# Designing a minibinder against a VRR-NUC domain-containing protein

The target was a VRR-NUC domain-containing protein.

Target sequence: MDEESRIERHLRVSVKKMGGMAVKFTSPGLDGVPDRIVLLPGRKIAFVELKAPGKKPRPLQEKRMRQLMSLGFPVYVIDGVEQIGGVLDEICAT

Starting binder: MKELIEALEDAIKRLEKRIKENPKEDLGYDGSIEVEVEAVDVEEDDDDEVTKTPTLKKGGKFSFAQFILKGLKSLLKFLKKKLAAQ

All the structures and binding effects described here were computed, and none was measured in an experiment.

## The helical face

Round 1 tried D26Y, and predicted binding was about the same. The binder's Asp26, in its second helix, had only grazed target Gln67. Tyrosine lay against target Leu71 and hydrogen-bonded to the backbone of Ser70. Those plausible contacts brought no clear benefit, so the starting design remained the parent sequence, the one on which the next substitution was made.

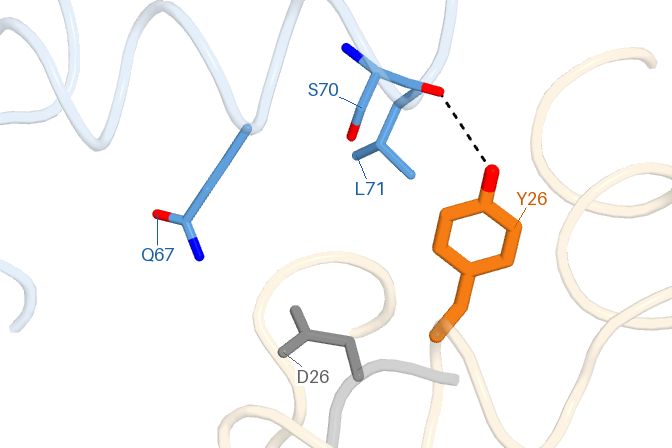
D26Y is shown with the old side chain in gray, the new one in orange, and target Gln67, Ser70 and Leu71 in blue. Dashes in these pictures mark polar contacts in a single prediction; the text goes by what most predictions agree on, which may be fewer bonds.

In round 2, L8G left predicted affinity essentially unchanged. The binder's first helix lost a faint contact with target Ile45, while in its third helix Leu75 reached target Ile37 and Lys82 reached target Met21. Those gains may have offset the loss. The leucine stayed.

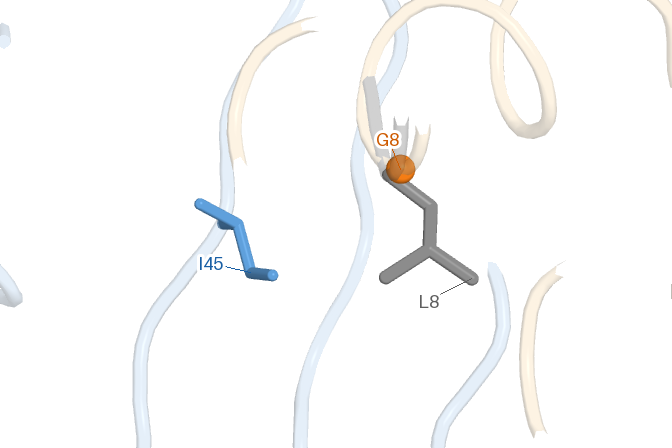
L8G is shown beside target Ile45.

Round 3, R18T+V42E, was expected neither to help nor to hurt. Binder Arg18, in the first helix, had rested against target Leu71 and hydrogen-bonded to the Ser70 backbone, whereas threonine only brushed Leu71. Glu42, in the binder's first strand, scarcely reached target Arg12, where valine had made no lasting contact. The binder shifted on the target, and neither substitution was kept.

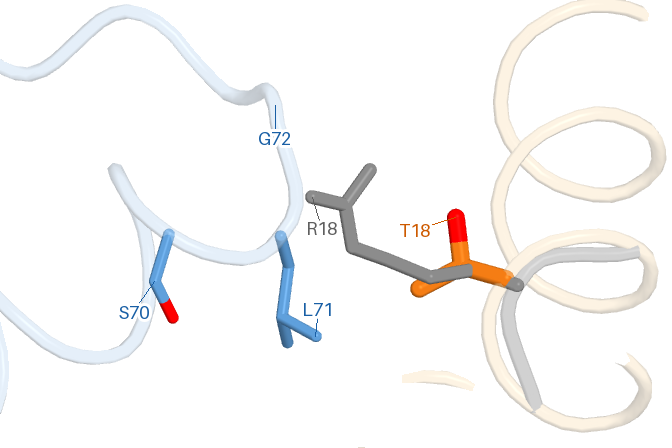
R18T is shown with target Ser70, Leu71 and Gly72.

## Around target Thr26

Round 4 introduced E36M, with little change in predicted binding. Glu36, in the binder's first strand, had lacked a steady partner. With methionine there, the binder repositioned and formed a backbone hydrogen bond with the backbone of target Thr26. That was evidently not enough, and the parent sequence stood.

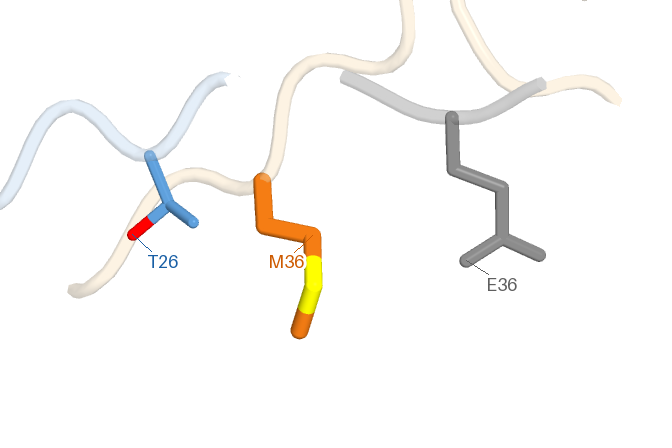
E36M is shown near target Thr26, with the old binder laid onto the new pose.

With F67R in round 5, predicted affinity again held level. The ring of binder Phe67, in the third helix, had leaned on target Ser27 and Leu30. In a shifted pose, arginine made backbone-mediated hydrogen bonds with target Ser27 and Pro28 and lay along Gly29 and Leu30. Binder Ile68 and Leu72 also picked up nonpolar contacts. It looked like an even trade and was not adopted.

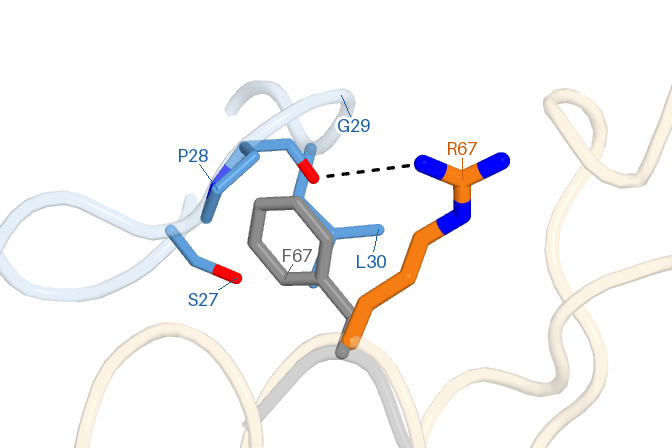
F67R is shown with target Ser27, Pro28, Gly29 and Leu30.

Round 6 tried K52L, and predicted binding was stronger. Lys52, in the binder's second strand, had made no consistent contact. Leucine settled against target Val23 and Phe25, and its backbone hydrogen-bonded with the backbones of target Lys24 and Thr26. The binder moved, and its Val50 also paired with the target's Lys24 backbone, although some contacts disappeared, including the salt bridge from binder Asp10 to target Arg43.

Why might this have worked? Side chains alternate sides along a strand, so the target's Val23 and Phe25 present a shared hydrophobic face. Leucine probably suited that face better than a charged lysine, letting the two strands pair as in a β-sheet. K52L entered the parent sequence.

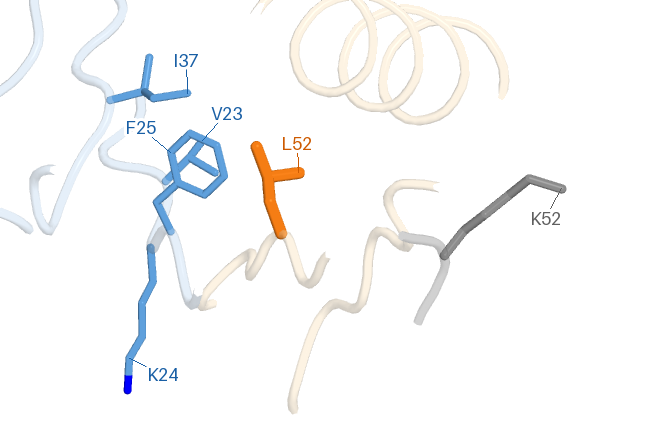
K52L is shown with target Val23, Lys24, Phe25 and Ile37, with the old binder laid onto the new pose.

## Charged and nonpolar patches across the interface

In round 7, A7T made no appreciable difference to predicted affinity. Binder Ala7, in the first helix, already touched target Arg43. Threonine kept that contact, reached target Lys44 and hydrogen-bonded to the backbones of Leu40 and Arg43. The binder's Asp10 salt bridge also returned. A hydroxyl must give up water to form such bonds, which may explain the lack of gain. Alanine was retained.

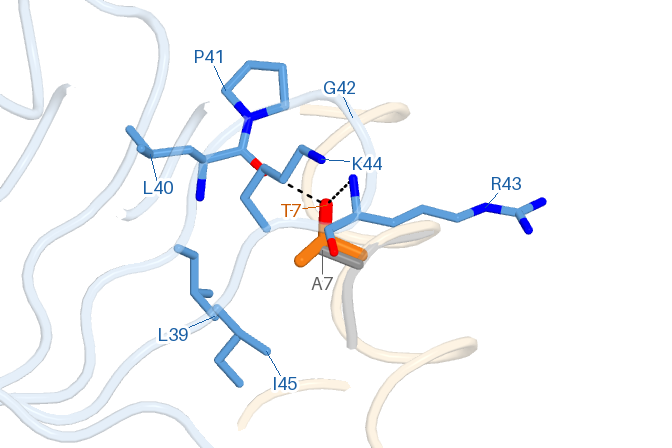
A7T is shown against the target segment from Leu39 to Ile45.

Round 8 combined D26N+F62V and was expected to give a comparable binder. Binder position 26 went from no stable contact to skimming target Leu71, while the smaller valine at loop position 62 lost touch with target Leu30. Binder Phe64 picked up target Leu30 and Leu71, perhaps compensating. The pair was set aside.

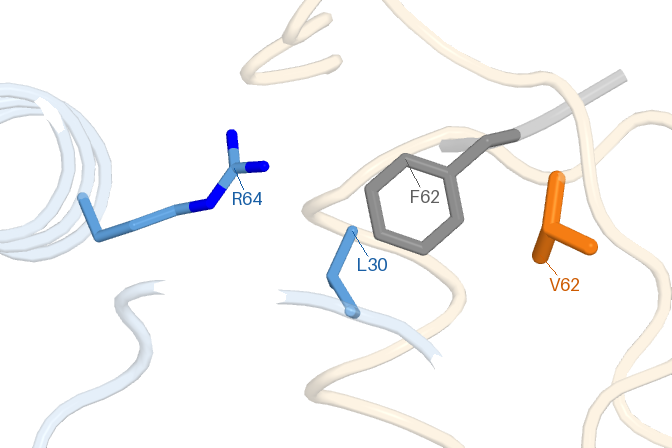
F62V is shown with target Leu30 and Arg64.

L79I, in round 9, was predicted neither to strengthen nor to weaken binding. From the binder's third helix, both isomers rested on target Met21, suggesting that either nonpolar shape would serve. The parent sequence kept leucine.

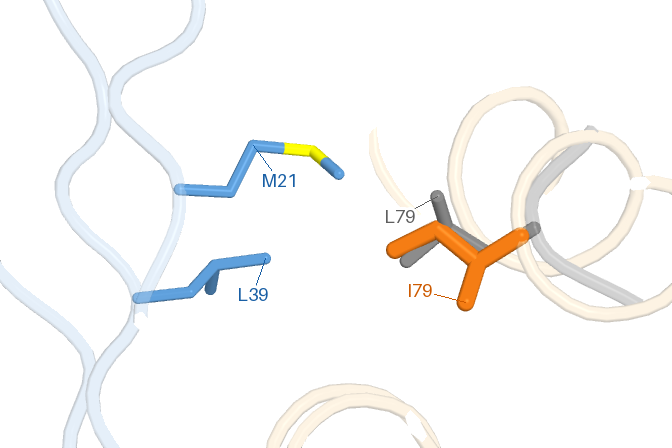
L79I is shown with target Met21 and Leu39.

Round 10 tested E49D, and predicted binding stayed level. Glu49, in the binder's second strand, had formed a salt bridge with target Arg36. Aspartate bridged to both Arg36 and Arg12, but also sat near the target's negatively charged Glu8. Attraction and repulsion may have balanced, and glutamate stayed.

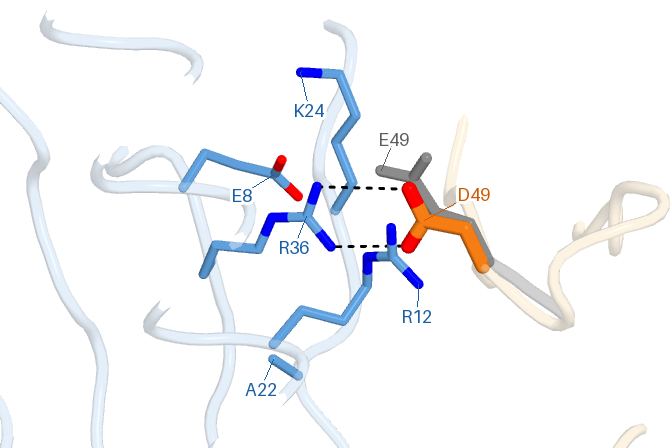
E49D is shown with target Glu8, Arg12, Lys24 and Arg36.

Round 11 brought R18W, with about the same predicted affinity. Tryptophan preserved the arginine's contact with target Leu71 but gave up its hydrogen bond to Ser70. Elsewhere, the binder gained backbone hydrogen bonds to target Arg64 and Gln67, and target Phe73 exchanged binder Leu15 and Leu72 for Ala11. This reshuffling was not carried forward.

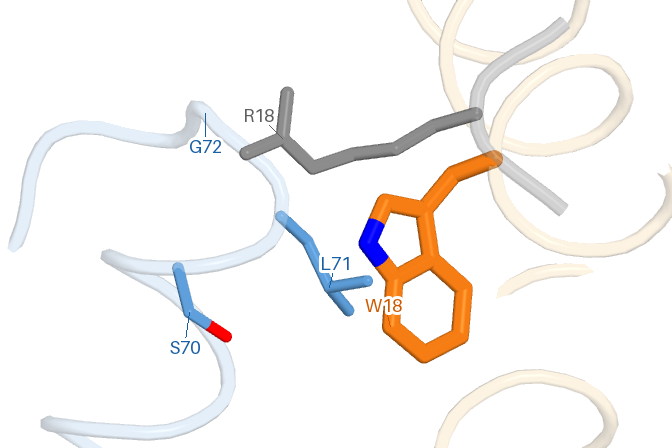
R18W is shown with target Ser70, Leu71 and Gly72.

In round 12, D10Y was expected to have little effect. Tyrosine, in the binder's first helix, lay against target Arg43 as aspartate had, so a negative charge seemed dispensable there. The parent sequence was unchanged.

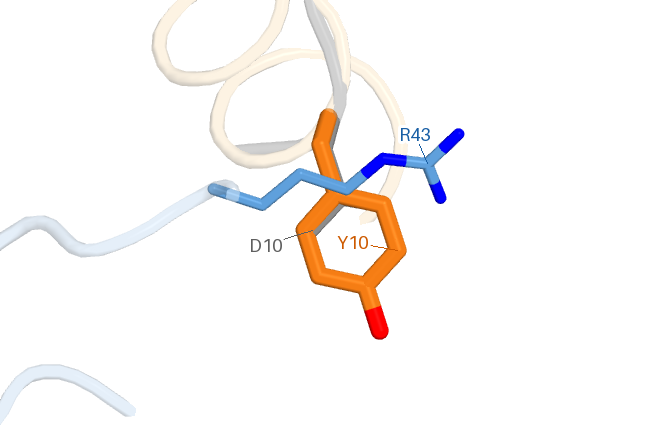
D10Y is shown beside target Arg43.

Predicted binding also held steady with F67T in round 13. Binder Phe67 had nestled among target Phe25, Leu30 and Val33, while threonine only grazed the first two. Binder Pro54 gained contact with Phe25, but the contacts did not fully explain why the ring was so easily spared. Phenylalanine remained.

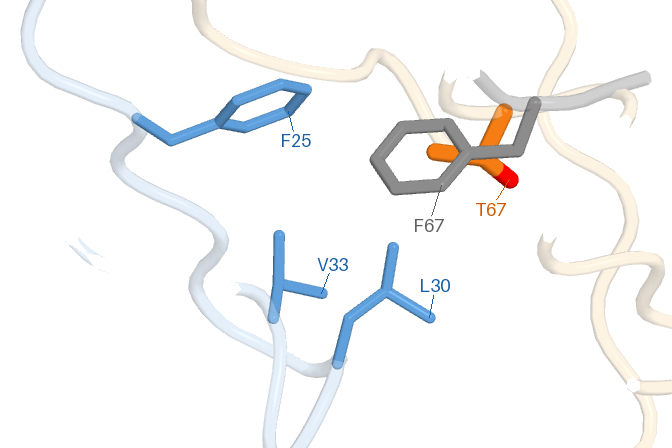
F67T is shown with target Phe25, Leu30 and Val33.

## The second strand, the helices and a nearby loop

Round 14 combined D26Y+P54I, and predicted affinity increased greatly. Binder Asp26 had lacked a steady contact, whereas tyrosine met target Leu71 and hydrogen-bonded to the Ser70 backbone. In the binder's second strand, Pro54 had simply rested against target Ser27. Isoleucine lay against target Phe25, paired backbone to backbone with Thr26, and made a backbone hydrogen bond to Ser27. Binder Thr53 also reached target Thr26, although binder Leu52 lost touch with Val23.

Proline has no backbone NH and fits poorly in a regular β-sheet, while isoleucine favors strands and offers a hydrophobic surface. A reasonable inference was that the strand pairing had been extended. D26Y alone had made similar contacts without benefit in round 1, which also pointed toward P54I. But that was a different parent sequence, and P54I was never tried alone, so the credit belonged to the pair. Both substitutions were carried forward.

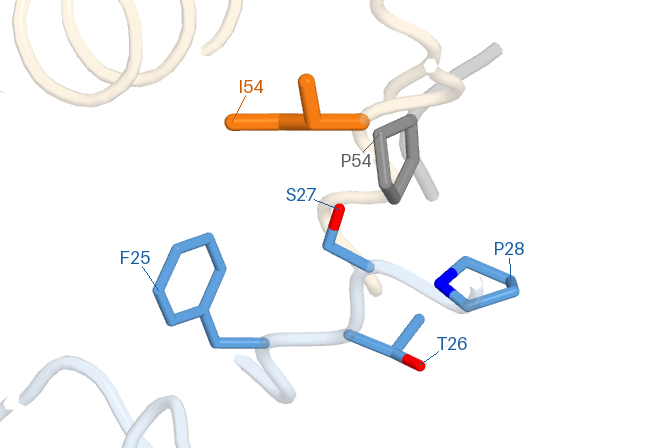
P54I is shown with target Phe25, Thr26, Ser27 and Pro28.

Against this new parent sequence, A7T+T55K in round 15 left predicted binding much the same. Binder Thr7 again added hydrogen bonds to the backbones of target Leu40 and Arg43. Position 55, despite lying in the binder's second strand, had no lasting target contact as either threonine or lysine. Neither substitution was kept.

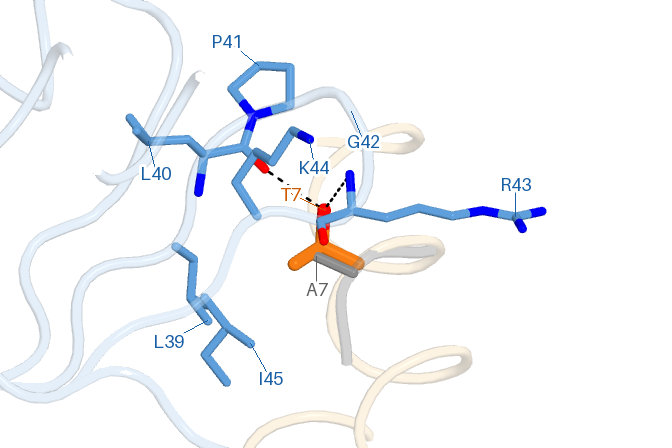
A7T is shown with target Leu40, Arg43, Lys44 and their neighbors.

Round 16, G31W+T55K, was expected neither to help nor to hurt. Neither binder loop position 31 nor strand position 55 engaged the target consistently, before or after, and the pair was dropped.

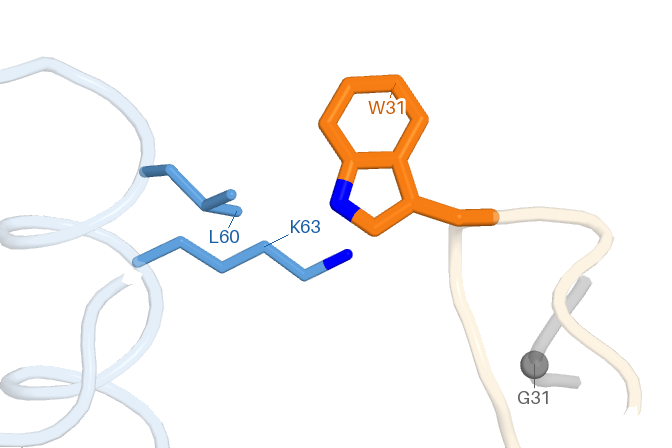
G31W is shown with target Leu60 and Lys63, with the old binder laid onto the new pose.

Round 17 paired A7T+G31W, without a clear change in predicted affinity. Binder Thr7 made its familiar hydrogen bonds, Asp10 regained its salt bridge with target Arg43, and the tryptophan found no steady partner. Extra polar contacts at this target loop again seemed to add little, and the parent sequence stood.

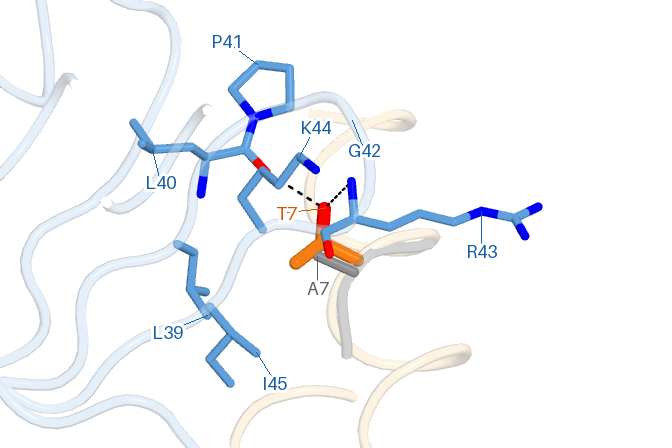
A7T is shown alongside target residues Leu39 through Ile45.

Round 18 tried D10S+L52V, which was predicted to weaken binding. Locally, little changed: binder Ser10 still touched target Arg43, and Val52 preserved both the contact with target Phe25 and the backbone pairing with Lys24 and Thr26. Elsewhere, binder Glu49 lost its salt bridge to target Arg12, and binder Phe62 and Ile68 lost target Leu30 and Leu71, respectively. There were gains too, including a salt bridge from binder Asp48 to target Lys16.

The shorter valine may have seated the strand differently, and the earlier tolerance of D10Y argued against lost charge as the sole cause. Still, serine favors helices only weakly, and neither substitution was isolated. Both were discarded.

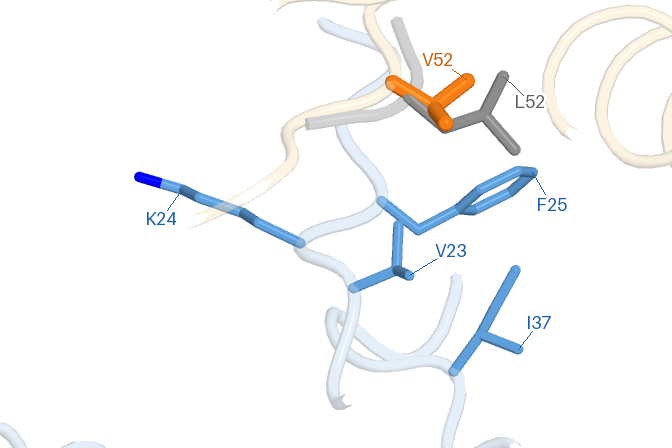
L52V is shown with target Val23, Lys24, Phe25 and Ile37.

In round 19, G31W alone left predicted binding about where it was. Like glycine, tryptophan in this binder loop made no persistent contact with the target, and it was not adopted.

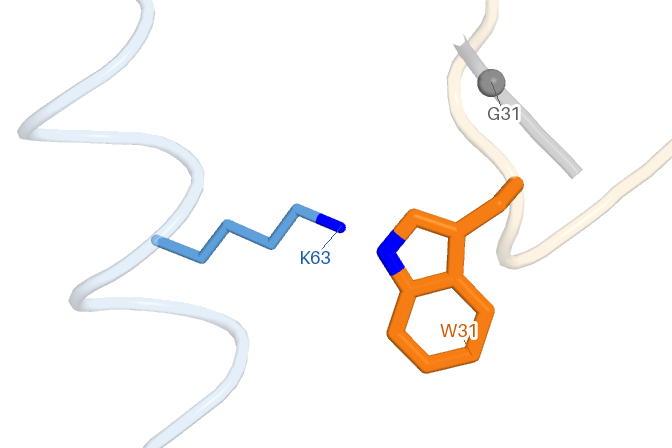
G31W is shown with target Lys63.

## The interface as a whole

The best design was the one from round 14, carrying D26Y+K52L+P54I. It was expected to be a much stronger binder than the starting design, and its interface was modeled with confidence.

Final binder: MKELIEALEDAIKRLEKRIKENPKEYLGYDGSIEVEVEAVDVEEDDDDEVTLTITLKKGGKFSFAQFILKGLKSLLKFLKKKLAAQ

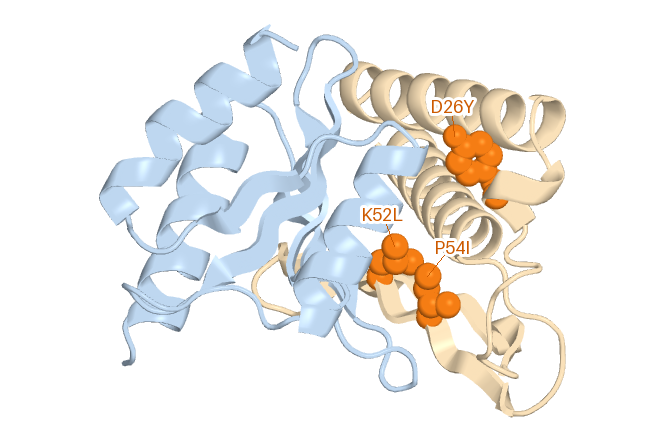
The final complex is shown with the target in pale blue, the binder in pale orange, and side chains that differ from the start as orange spheres.

So what did this target want? Above all, the predictions favored a binder strand, running through positions 50, 52 and 54, that paired its backbone with target Lys24 and Thr26. Its side chains were hydrophobic: Val50 against target Met21 and Val23, and Leu52 and Ile54 against target Phe25.

The favored model surrounded that strand with nonpolar helical contacts. Binder Leu4, Ala11 and Leu15 covered a surface running from target Met21 and Leu39 through Ile45 to Phe73. Binder Phe64 and Ile68 met target Leu68 and Leu71, while binder Leu72, Leu75 and Leu79 met target Phe73, Val23 and Met21, respectively. Binder Tyr26 offered a ring to target Leu71 and a hydrogen bond to Ser70, and an acidic residue at binder position 49 complemented target Arg12 and Arg36.

The predictions argued against lysine at binder position 52, against D10S+L52V together and, less directly, against proline at 54. They gave little reason to add polar contacts around target Arg43 or to alter binder positions 31 and 55. What they favored was a paired strand with hydrophobic side chains fitted around target Phe25.